Researcher: The target is a nuclear transport factor 2 family protein from an unclassified Hyphomicrobium, with this sequence: MQSPHDVVHALLHQWAADPAGAMKTKVAPDVVYTLNVSPDALPLGGETVGWDAVNEILLGIRKIFDYLVYKPRILSVDGNVVRARIELVLRHRPSGEVFTGQMRSVFTVRDGLVTRVDEYVDAPMVETFMRLVSGGEGESG

The starting nanobody, numbered sequentially along its chain, is: QVQLVESGGGLVQAEGSLRLSCLVSGDYAVLFLIGWYRQAPGKQREFVARIRANGRADYADSVRGRFTISKDNSKKTLYLQMGSLQPEDTAVYYCRLDDFGSYWGQGTQVTVSS

Predicted complex (target, then binder):
């Protein structure tokens, strides 16, 4: 049985190269994913349950955003809980606008599989970026 | 560029049923938050139903129990099954997608006769 550290390290490394494969081999079918912002602030906010739904979200993000920088770093391990920080530079493909920031991720591991992921972003910074890409790029009619 | 095309509207008698479809196309389109709105003549556009990436649906009180929203991610298609239709449901129905952009379709007319 891989340690929680090794499961999460392998997931984060494999996810960068093969997101679908990582989800199948390192993540429980009934995984719970949360992004700790209001769904009203960000379409992906709140809780998503199940591998299929989480995979769709994560692959969708990679479709919409060009990942210029993706640097995960494990910060701590406390029993079956692994905490990481992910440095991100993302280009929104439709608009060309660039988001620079970081995300804190908390992974819960059981029986060699990630069963829960809780992610945290700077909500004001994300909300500012959402306004930039959602409404400020309008084509005049 | 993302495009939304509604179809399935038409004329139907009261208590009838109709199924609307919204086809989403575009290189970067992702169905994170997608739904239906409607606008009756002389009224403001109002929320009808929406479905999230995780499959959770929300409905306006006026349609709860009568309408069912669903999506097919592989076909990039959103559906609205409308039952027990009443003249008050007469409106142009619009599809809306929120995926780090906001996009509207051109609408499809639903007319419910008494």
């Amino acid at each position: 049985m891989q340690s929680p550290h090794d499961v999460v390290h392998a997931l984060l490394h494999q996810w960068a190269a093969d997101p679908a494969g990582a989800m199948k081999t390192k993540v429980a079918p009934d995984v719970v994913y949360t992004l700790n912002v209001s769904p009203d602030a960000l379409p992906l906010g709140g809780e998503t349950v199940g591998w299929d739904a989480v995979n769709e979200i994560l692959l969708g993000i990679r479709k919409i955003f060009d990942y210029l920088v993706y640097k995960p770093r494990i910060l701590s391990v406390d029993g079956n809980v692994v905490r990481a920080r992910i440095e991100l530079v993302l280009r929104h493909r439709p608009s060309g606008e660039v988001f620079t920031g970081q995300m804190r991720s908390v992974f819960t591991v059981r029986d060699g599989l990630v069963t829960r992921v809780d992610e945290y972003v700077d909500a004001p910074m994300v909300e500012t970026f959402m306004r930039l890409v959602s409404g400020g790029e309008g084509e005049s009619g | 560029q993302v495009q939304l095309v509604e179809s399935g509207g038409g004329l139907v008698q009261a208590e009838g049923s109709l199924r609307l479809s919204c086809l989403v196309s575009g290189d970067y389109a992702v169905l994170f938050l997608i739904g239906w709105y409607r606008q009756a003549p002389g009224k403001q556009r109002e929320f009808v139903a929406r479905i999230r990436a995780n499959g959770r649906a929300d409905y306006a009180d006026s349609v709860r129990g009568r309408f069912t929203i669903s999506k097919d991610n592989s076909k990039k298609t959103l559906y609205l099954q409308m039952g027990s239709l009443q003249p008050e449901d007469t409106a142009v129905y619009y599809c809306r997608l929120d995926d780090f952009g906001s996009y509207w379709g051109q609408g499809t007319q639903v007319t419910v006769s008494s």

Modeller: All structures and binding outcomes here are computed predictions, with no measurements behind them.

Researcher: With D98E in its CDR3, would the binder hold the target more firmly?

Modeller: The starting design has no reliable pose, so the contacts of D98 are unknown. Yes, it is predicted to hold more firmly, and this variant becomes the current lead. E98 only grazes target P43, which explains little. The longer side chain may put the same negative charge in a more comfortable place.

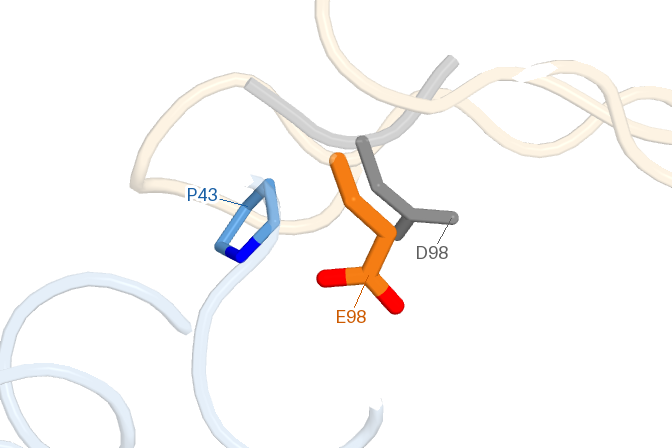
D98E beside target P43, with the old side chain in gray, the new one in orange and target residues in blue. The close-ups each come from a single predicted structure, whose polar contacts are dashed; the description keeps to bonds found in a majority of the models.

Researcher: Does S102G, also in CDR3, favour binding or disfavour it?

Modeller: S102 lightly touches S134 on a target helix. The substitution strongly disfavours predicted binding, and no dependable pose remains. So faint a contact hardly accounts for that; glycine may make the loop too flexible.

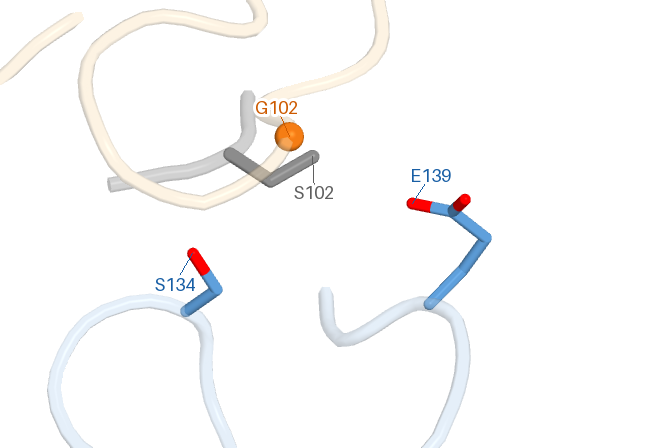
S102G laid onto the earlier design's pose, with target S134 and E139.

Researcher: Does S102P, replacing that same serine beside target S134, make a weaker binder?

Modeller: Yes, far weaker in the prediction, with no clear placement on the target. Proline restricts the backbone where glycine frees it, yet both fail. Serine's hydroxyl or its backbone preferences may help shape CDR3.

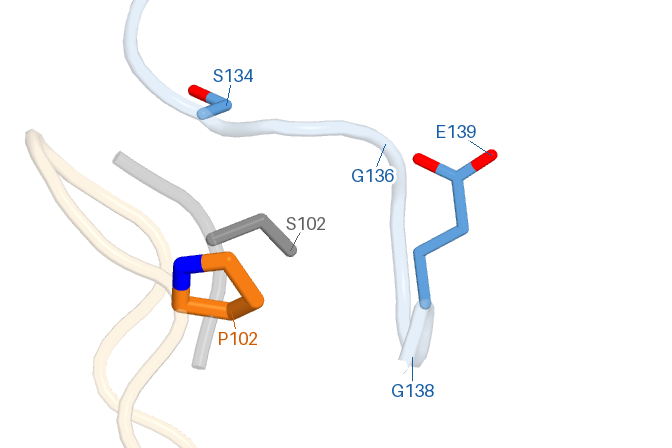
S102P with target S134, G136, G138 and E139.

Researcher: Would D99E give the binder a firmer hold?

Modeller: D99, in CDR3, rests against I64 on a target helix. No, the predicted hold is much less firm, and the pose becomes uncertain. Since the charge is unchanged, the extra length is the likely problem beside that hydrophobic residue.

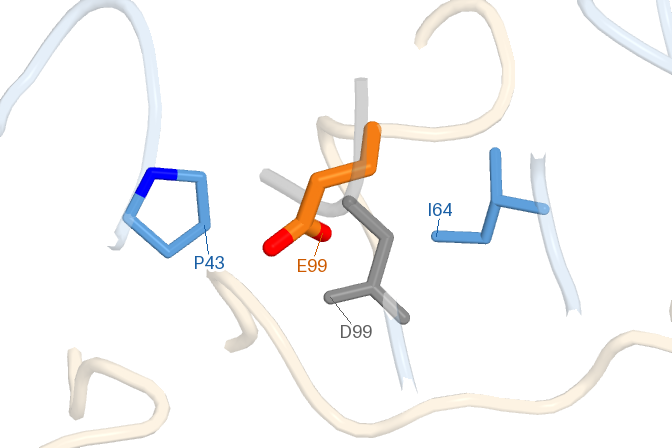
D99E with target P43 and I64.

Researcher: In CDR1, does Y28D help binding or hinder it?

Modeller: Y28 lies against R93 and P94 in a target loop. The substitution hinders predicted binding and leaves no trustworthy pose. An aromatic ring offers a broad surface to arginine and proline, and a small aspartate probably cannot replace it, even with a charge opposite to arginine's.

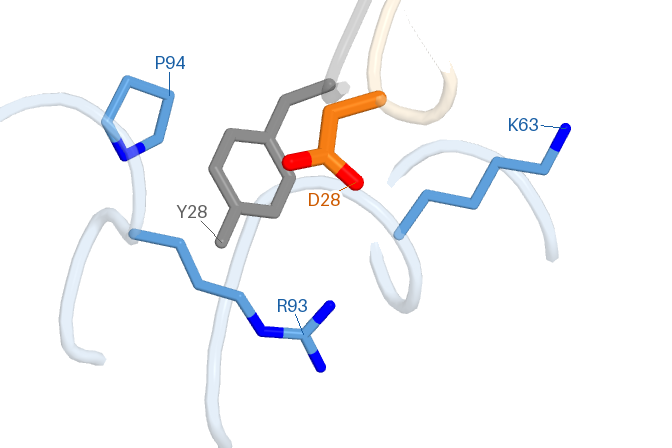
Y28D with target K63, R93 and P94.

Researcher: Is the binder weaker with A29Q?

Modeller: A29, in CDR1, just brushes target K63. The variant is not predicted to be weaker, just equivalent, so the current lead keeps alanine. Q29 also just brushes that lysine, and binder Y28 gains contact with target I64. The added amide seems to find no useful partner.

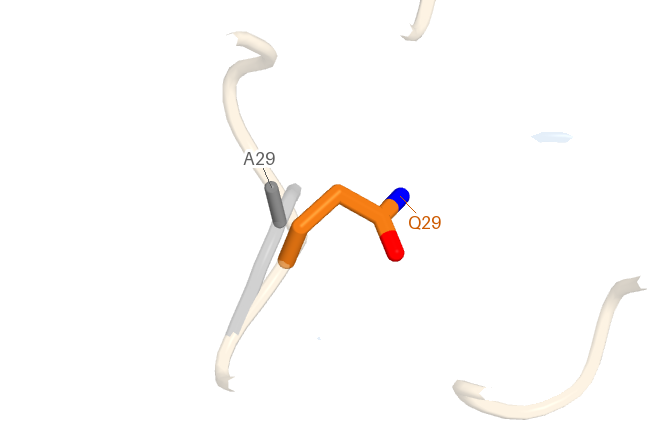
A29Q, with no target residue close enough to be drawn.

Researcher: Would the binder grip more firmly with L33I?

Modeller: L33, in CDR1, sits against P43 in a target loop. No, the modelled grip is far less firm, and no convincing pose emerges. Isoleucine is the same size but branches nearer the backbone, which may spoil the fit against the proline or disturb CDR1.

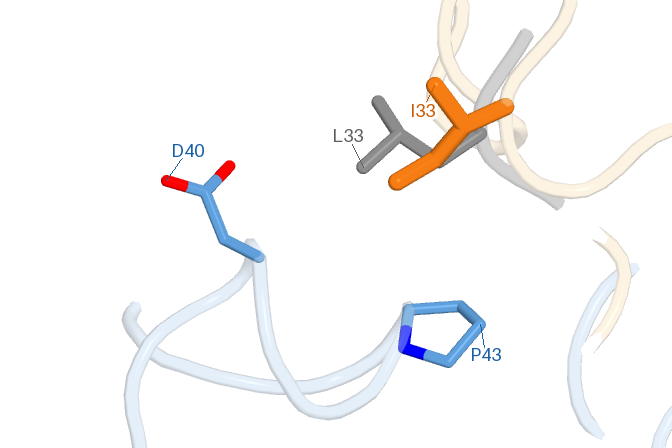
L33I with target D40 and P43.

Researcher: Does F32Y work for binding or against it?

Modeller: F32, in CDR1, nestles among target L44 and the helix residues I57, G60, I61 and I64. The substitution works strongly against predicted binding, and the binder cannot be placed reliably. This patch is largely nonpolar, so accommodating a hydroxyl probably carries a cost in crowding or in stripping away water.

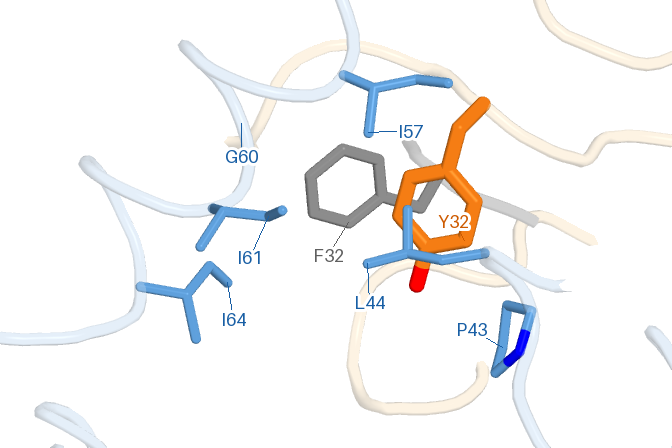
F32Y with target P43, L44, I57, G60, I61 and I64.

Researcher: Does A57I, in CDR2, weaken the binder?

Modeller: Binder A57 has no consistent contact with the target. The variant is predicted to be stronger, in fact, making A57I+D98E the current lead. The new isoleucine has no consistent contact either, while binder R52 loses its packing against target P39 and its salt bridge to target D40. The contacts do not explain the gain; an effect on CDR2's own structure is possible.

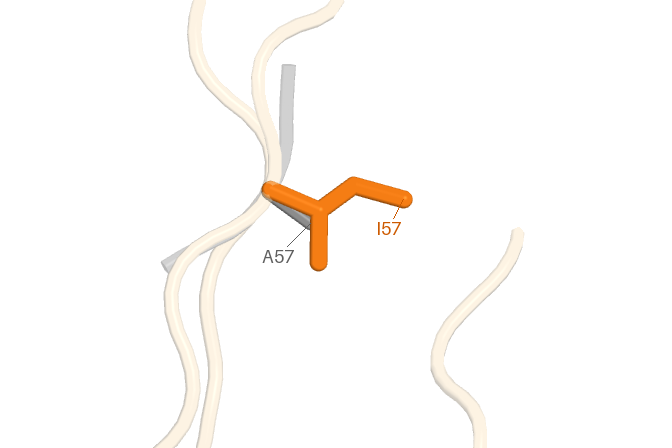
A57I, with no target residue near enough to be shown.

Researcher: With F100Y, would the binder hold on more firmly?

Modeller: F100, in CDR3, packs among target L42, L44, I64, F65 and M130, and its backbone hydrogen-bonds to target H92. No, much less firmly, according to the prediction, and without a credible pose. That hydrophobic pocket probably has little room for a hydroxyl, or no partner for one.

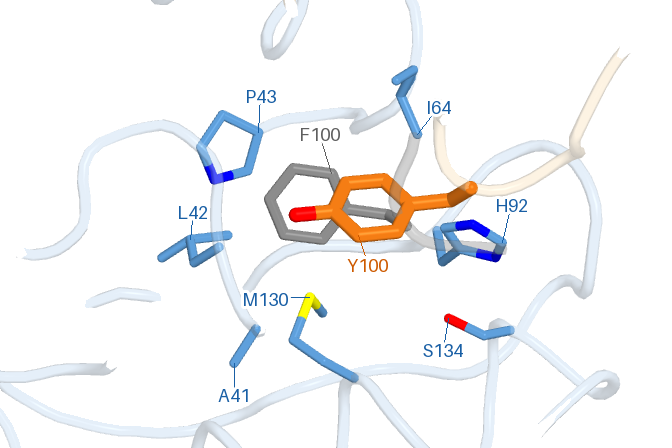
F100Y with target A41, L42, P43, I64, H92, M130 and S134.

Researcher: Is G101R favourable or unfavourable for binding?

Modeller: G101, in CDR3, skims V133 and S134 on a target helix. The substitution is computed to be highly unfavourable, leaving the pose unresolved. A long, charged side chain may not fit there, or the loop may need a backbone turn that glycine makes easily.

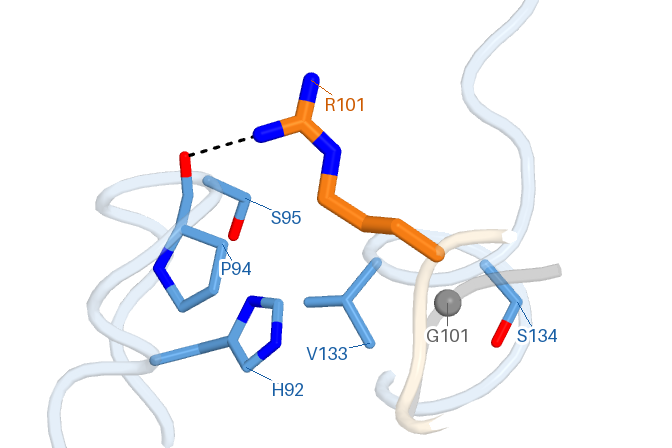
G101R with target H92, P94, S95, V133 and S134.

Researcher: Does F100M make this a weaker binder?

Modeller: It replaces the ring that sits among target L42, L44, I64, F65 and M130. Yes, a far weaker binder is predicted, with no dependable pose. Methionine is hydrophobic, but flexible and slimmer than a ring. Together with F100Y, this suggests that the pocket needs phenylalanine's shape as well as its nonpolar character.

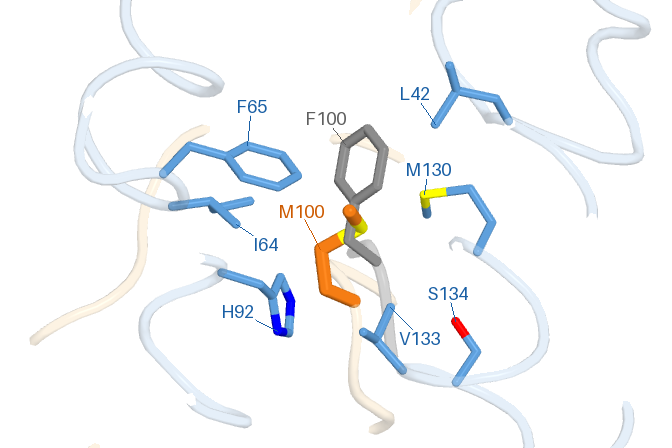
F100M with target L42, I64, F65, H92, M130, V133 and S134.

Researcher: Would D99N tighten the binder's hold?

Modeller: D99 still rests against target I64. Yes, the predicted hold is firmer, and A57I+D98E+D99N becomes the current lead. N99 keeps that same contact. Asparagine has nearly aspartate's size without its charge, which probably suits a hydrophobic neighbour, whereas glutamate keeps the charge and adds length.

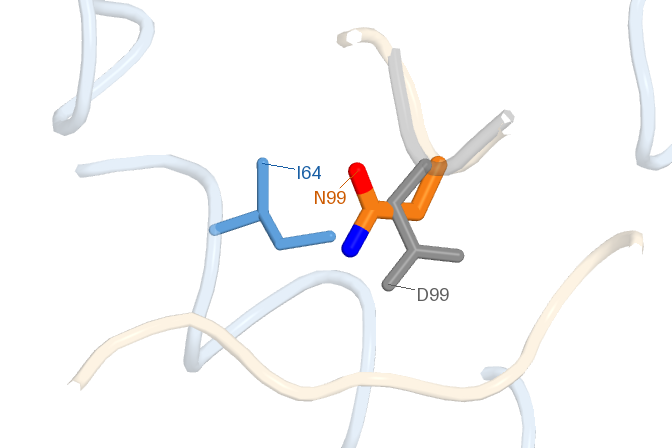
D99N with target I64.

Researcher: Does E98D, restoring the starting residue, favour binding or disfavour it?

Modeller: E98 has only its glancing contact with target P43. The reversal strongly disfavours predicted binding, so glutamate stays. D98 lies near target E137, another negative charge, and repulsion could explain both this loss and the earlier gain from D98E.

Other contacts change too. Binder Y28 leaves target R93 and P94, binder V30 trades target K63 for E56, binder A29 settles against target K63, and binder R50 forms a salt bridge with target D40. The new contacts apparently do not compensate.

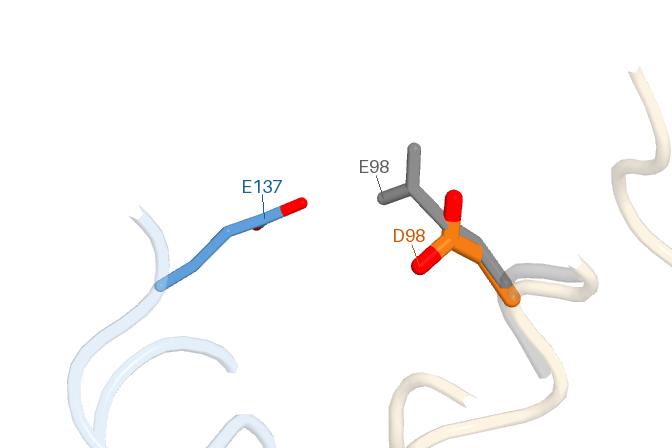
E98D with target E137.

Researcher: Is binding weaker with V30G?

Modeller: V30, in CDR1, leans on G60, K63 and I64 of the target helix. Yes, predicted binding is much weaker, and the binder's position becomes uncertain. Removing the side chain probably uncovers that stretch of helix and may also loosen CDR1 near F32.

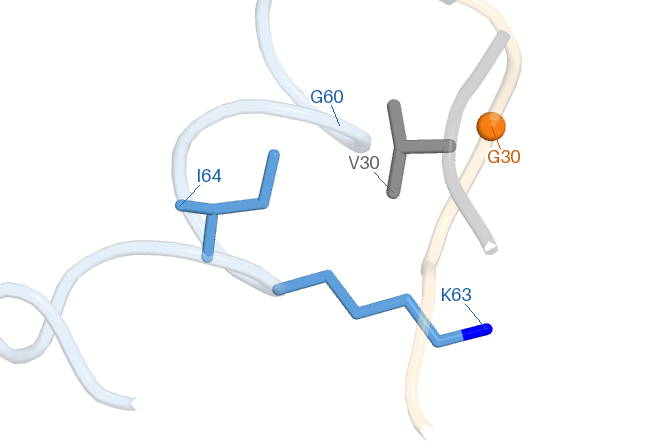
V30G laid onto the earlier design's pose, with target G60, K63 and I64.

Researcher: Would a binder carrying Y103R hold the target more firmly?

Modeller: Y103, in CDR3, makes faint contact with target P94. No, it is expected to hold far less firmly. R103 finds no lasting contact, and the pose shifts. Binder F32 and F100 both lose target L44, while binder F32 and A53 gain target P43 and binder Y28 gains target I64. The tyrosine may help maintain the orientation that seats both phenylalanines.

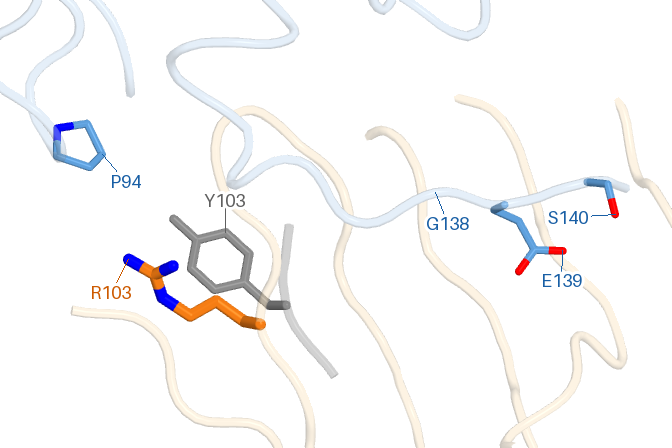
Y103R with target P94, G138, E139 and S140.

Researcher: With A57I+D99N now present, does F32Y help binding or hinder it?

Modeller: F32 still contacts target L44, I57, G60, I61 and I64. The substitution hinders predicted binding, though the drop is smaller than before and a pose is available this time. Y32 keeps the helix contacts, exchanges target L44 for P43, and hydrogen-bonds to the backbone of target I57 and I61. Binder F100 also loses target L44 while gaining P43 and I61, and binder A53 gains target P43. The hydrogen bonds seem not to repay the cost of burying a hydroxyl and rearranging the packing.

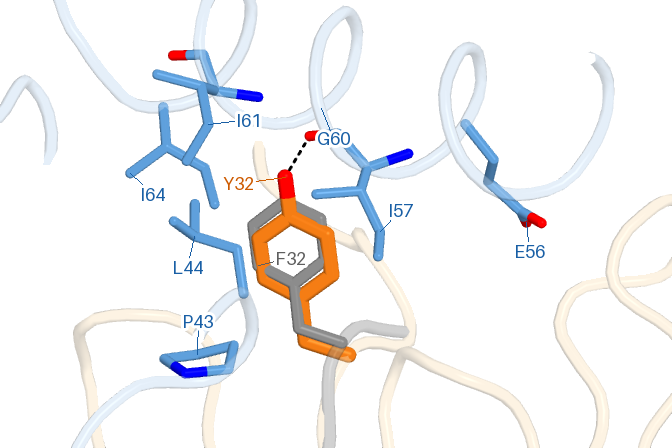
F32Y with target P43, L44, E56, I57, G60, I61 and I64.

Researcher: Does N99M leave the binder weaker?

Modeller: N99 lies against target I64. Yes, the variant is predicted to be far weaker, with no reliable pose. A hydrophobic neighbour might seem to invite methionine, but both longer residues at this position, glutamate and methionine, do badly. The site appears to need a short side chain.

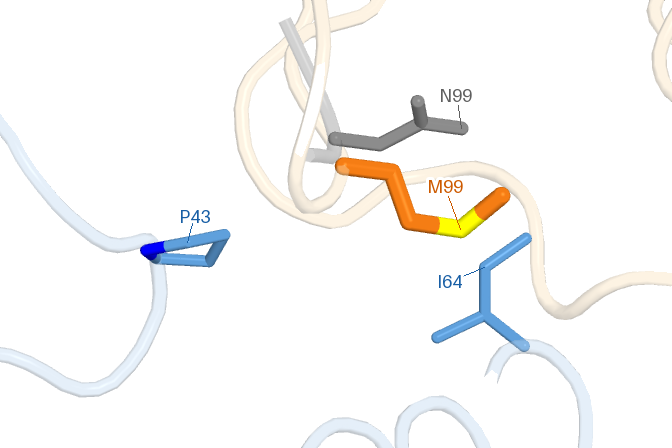
N99M with target P43 and I64.

Researcher: Which design is best overall?

Modeller: The one carrying A57I+D98E+D99N. It is predicted to bind far better than the starting design, and its interface is modelled with confidence. Its sequence is: QVQLVESGGGLVQAEGSLRLSCLVSGDYAVLFLIGWYRQAPGKQREFVARIRANGRIDYADSVRGRFTISKDNSKKTLYLQMGSLQPEDTAVYYCRLENFGSYWGQGTQVTVSS

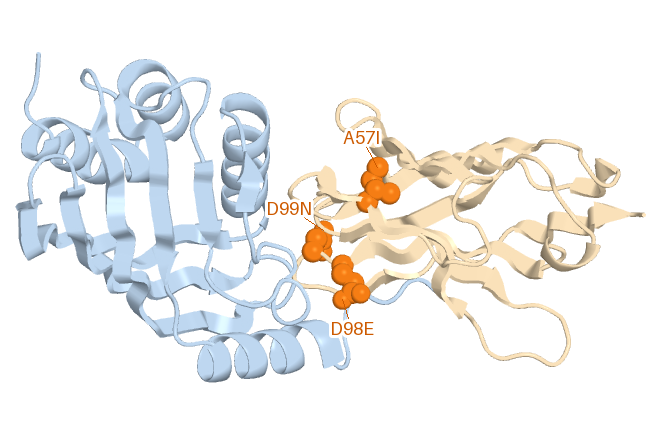
The whole final complex, with the target in pale blue, the binder in pale orange and the side chains changed by A57I+D98E+D99N as orange spheres.

Researcher: What does this target want from a binder?

Modeller: The predictions favour two phenylalanines on adjoining hydrophobic surfaces. Binder F32 covers target I57, G60 and I61, binder F100 reaches target L42, F65 and M130, and they share target L44 and I64. Around them, the favoured binder has valine at 30 against the target helix, leucine at 33 on target P43, and tyrosine at 28 against target R93 and P94.

Modelled hydrogen bonds link the binder's F100 backbone to target H92, binder N54 to the backbone of target E47, and binder framework N73 to target E56. Binder A53 meets target I57, and binder K76 lies near the like charge of target K63. No variant tests binder positions 53, 54, 73 or 76, so their preferences remain open.

The predicted gains come from outside the aromatic core: a short, neutral asparagine at binder position 99, glutamate rather than aspartate at 98, and isoleucine at 57 for reasons the contacts do not reveal. The predictions also favour keeping binder G101, S102 and Y103, light as their contacts are. They argue against adding a hydroxyl to either phenylalanine, swapping the ring at 100 for a flexible chain, lengthening residue 99, or shrinking or reshaping the CDR1 side chains that rest on the target.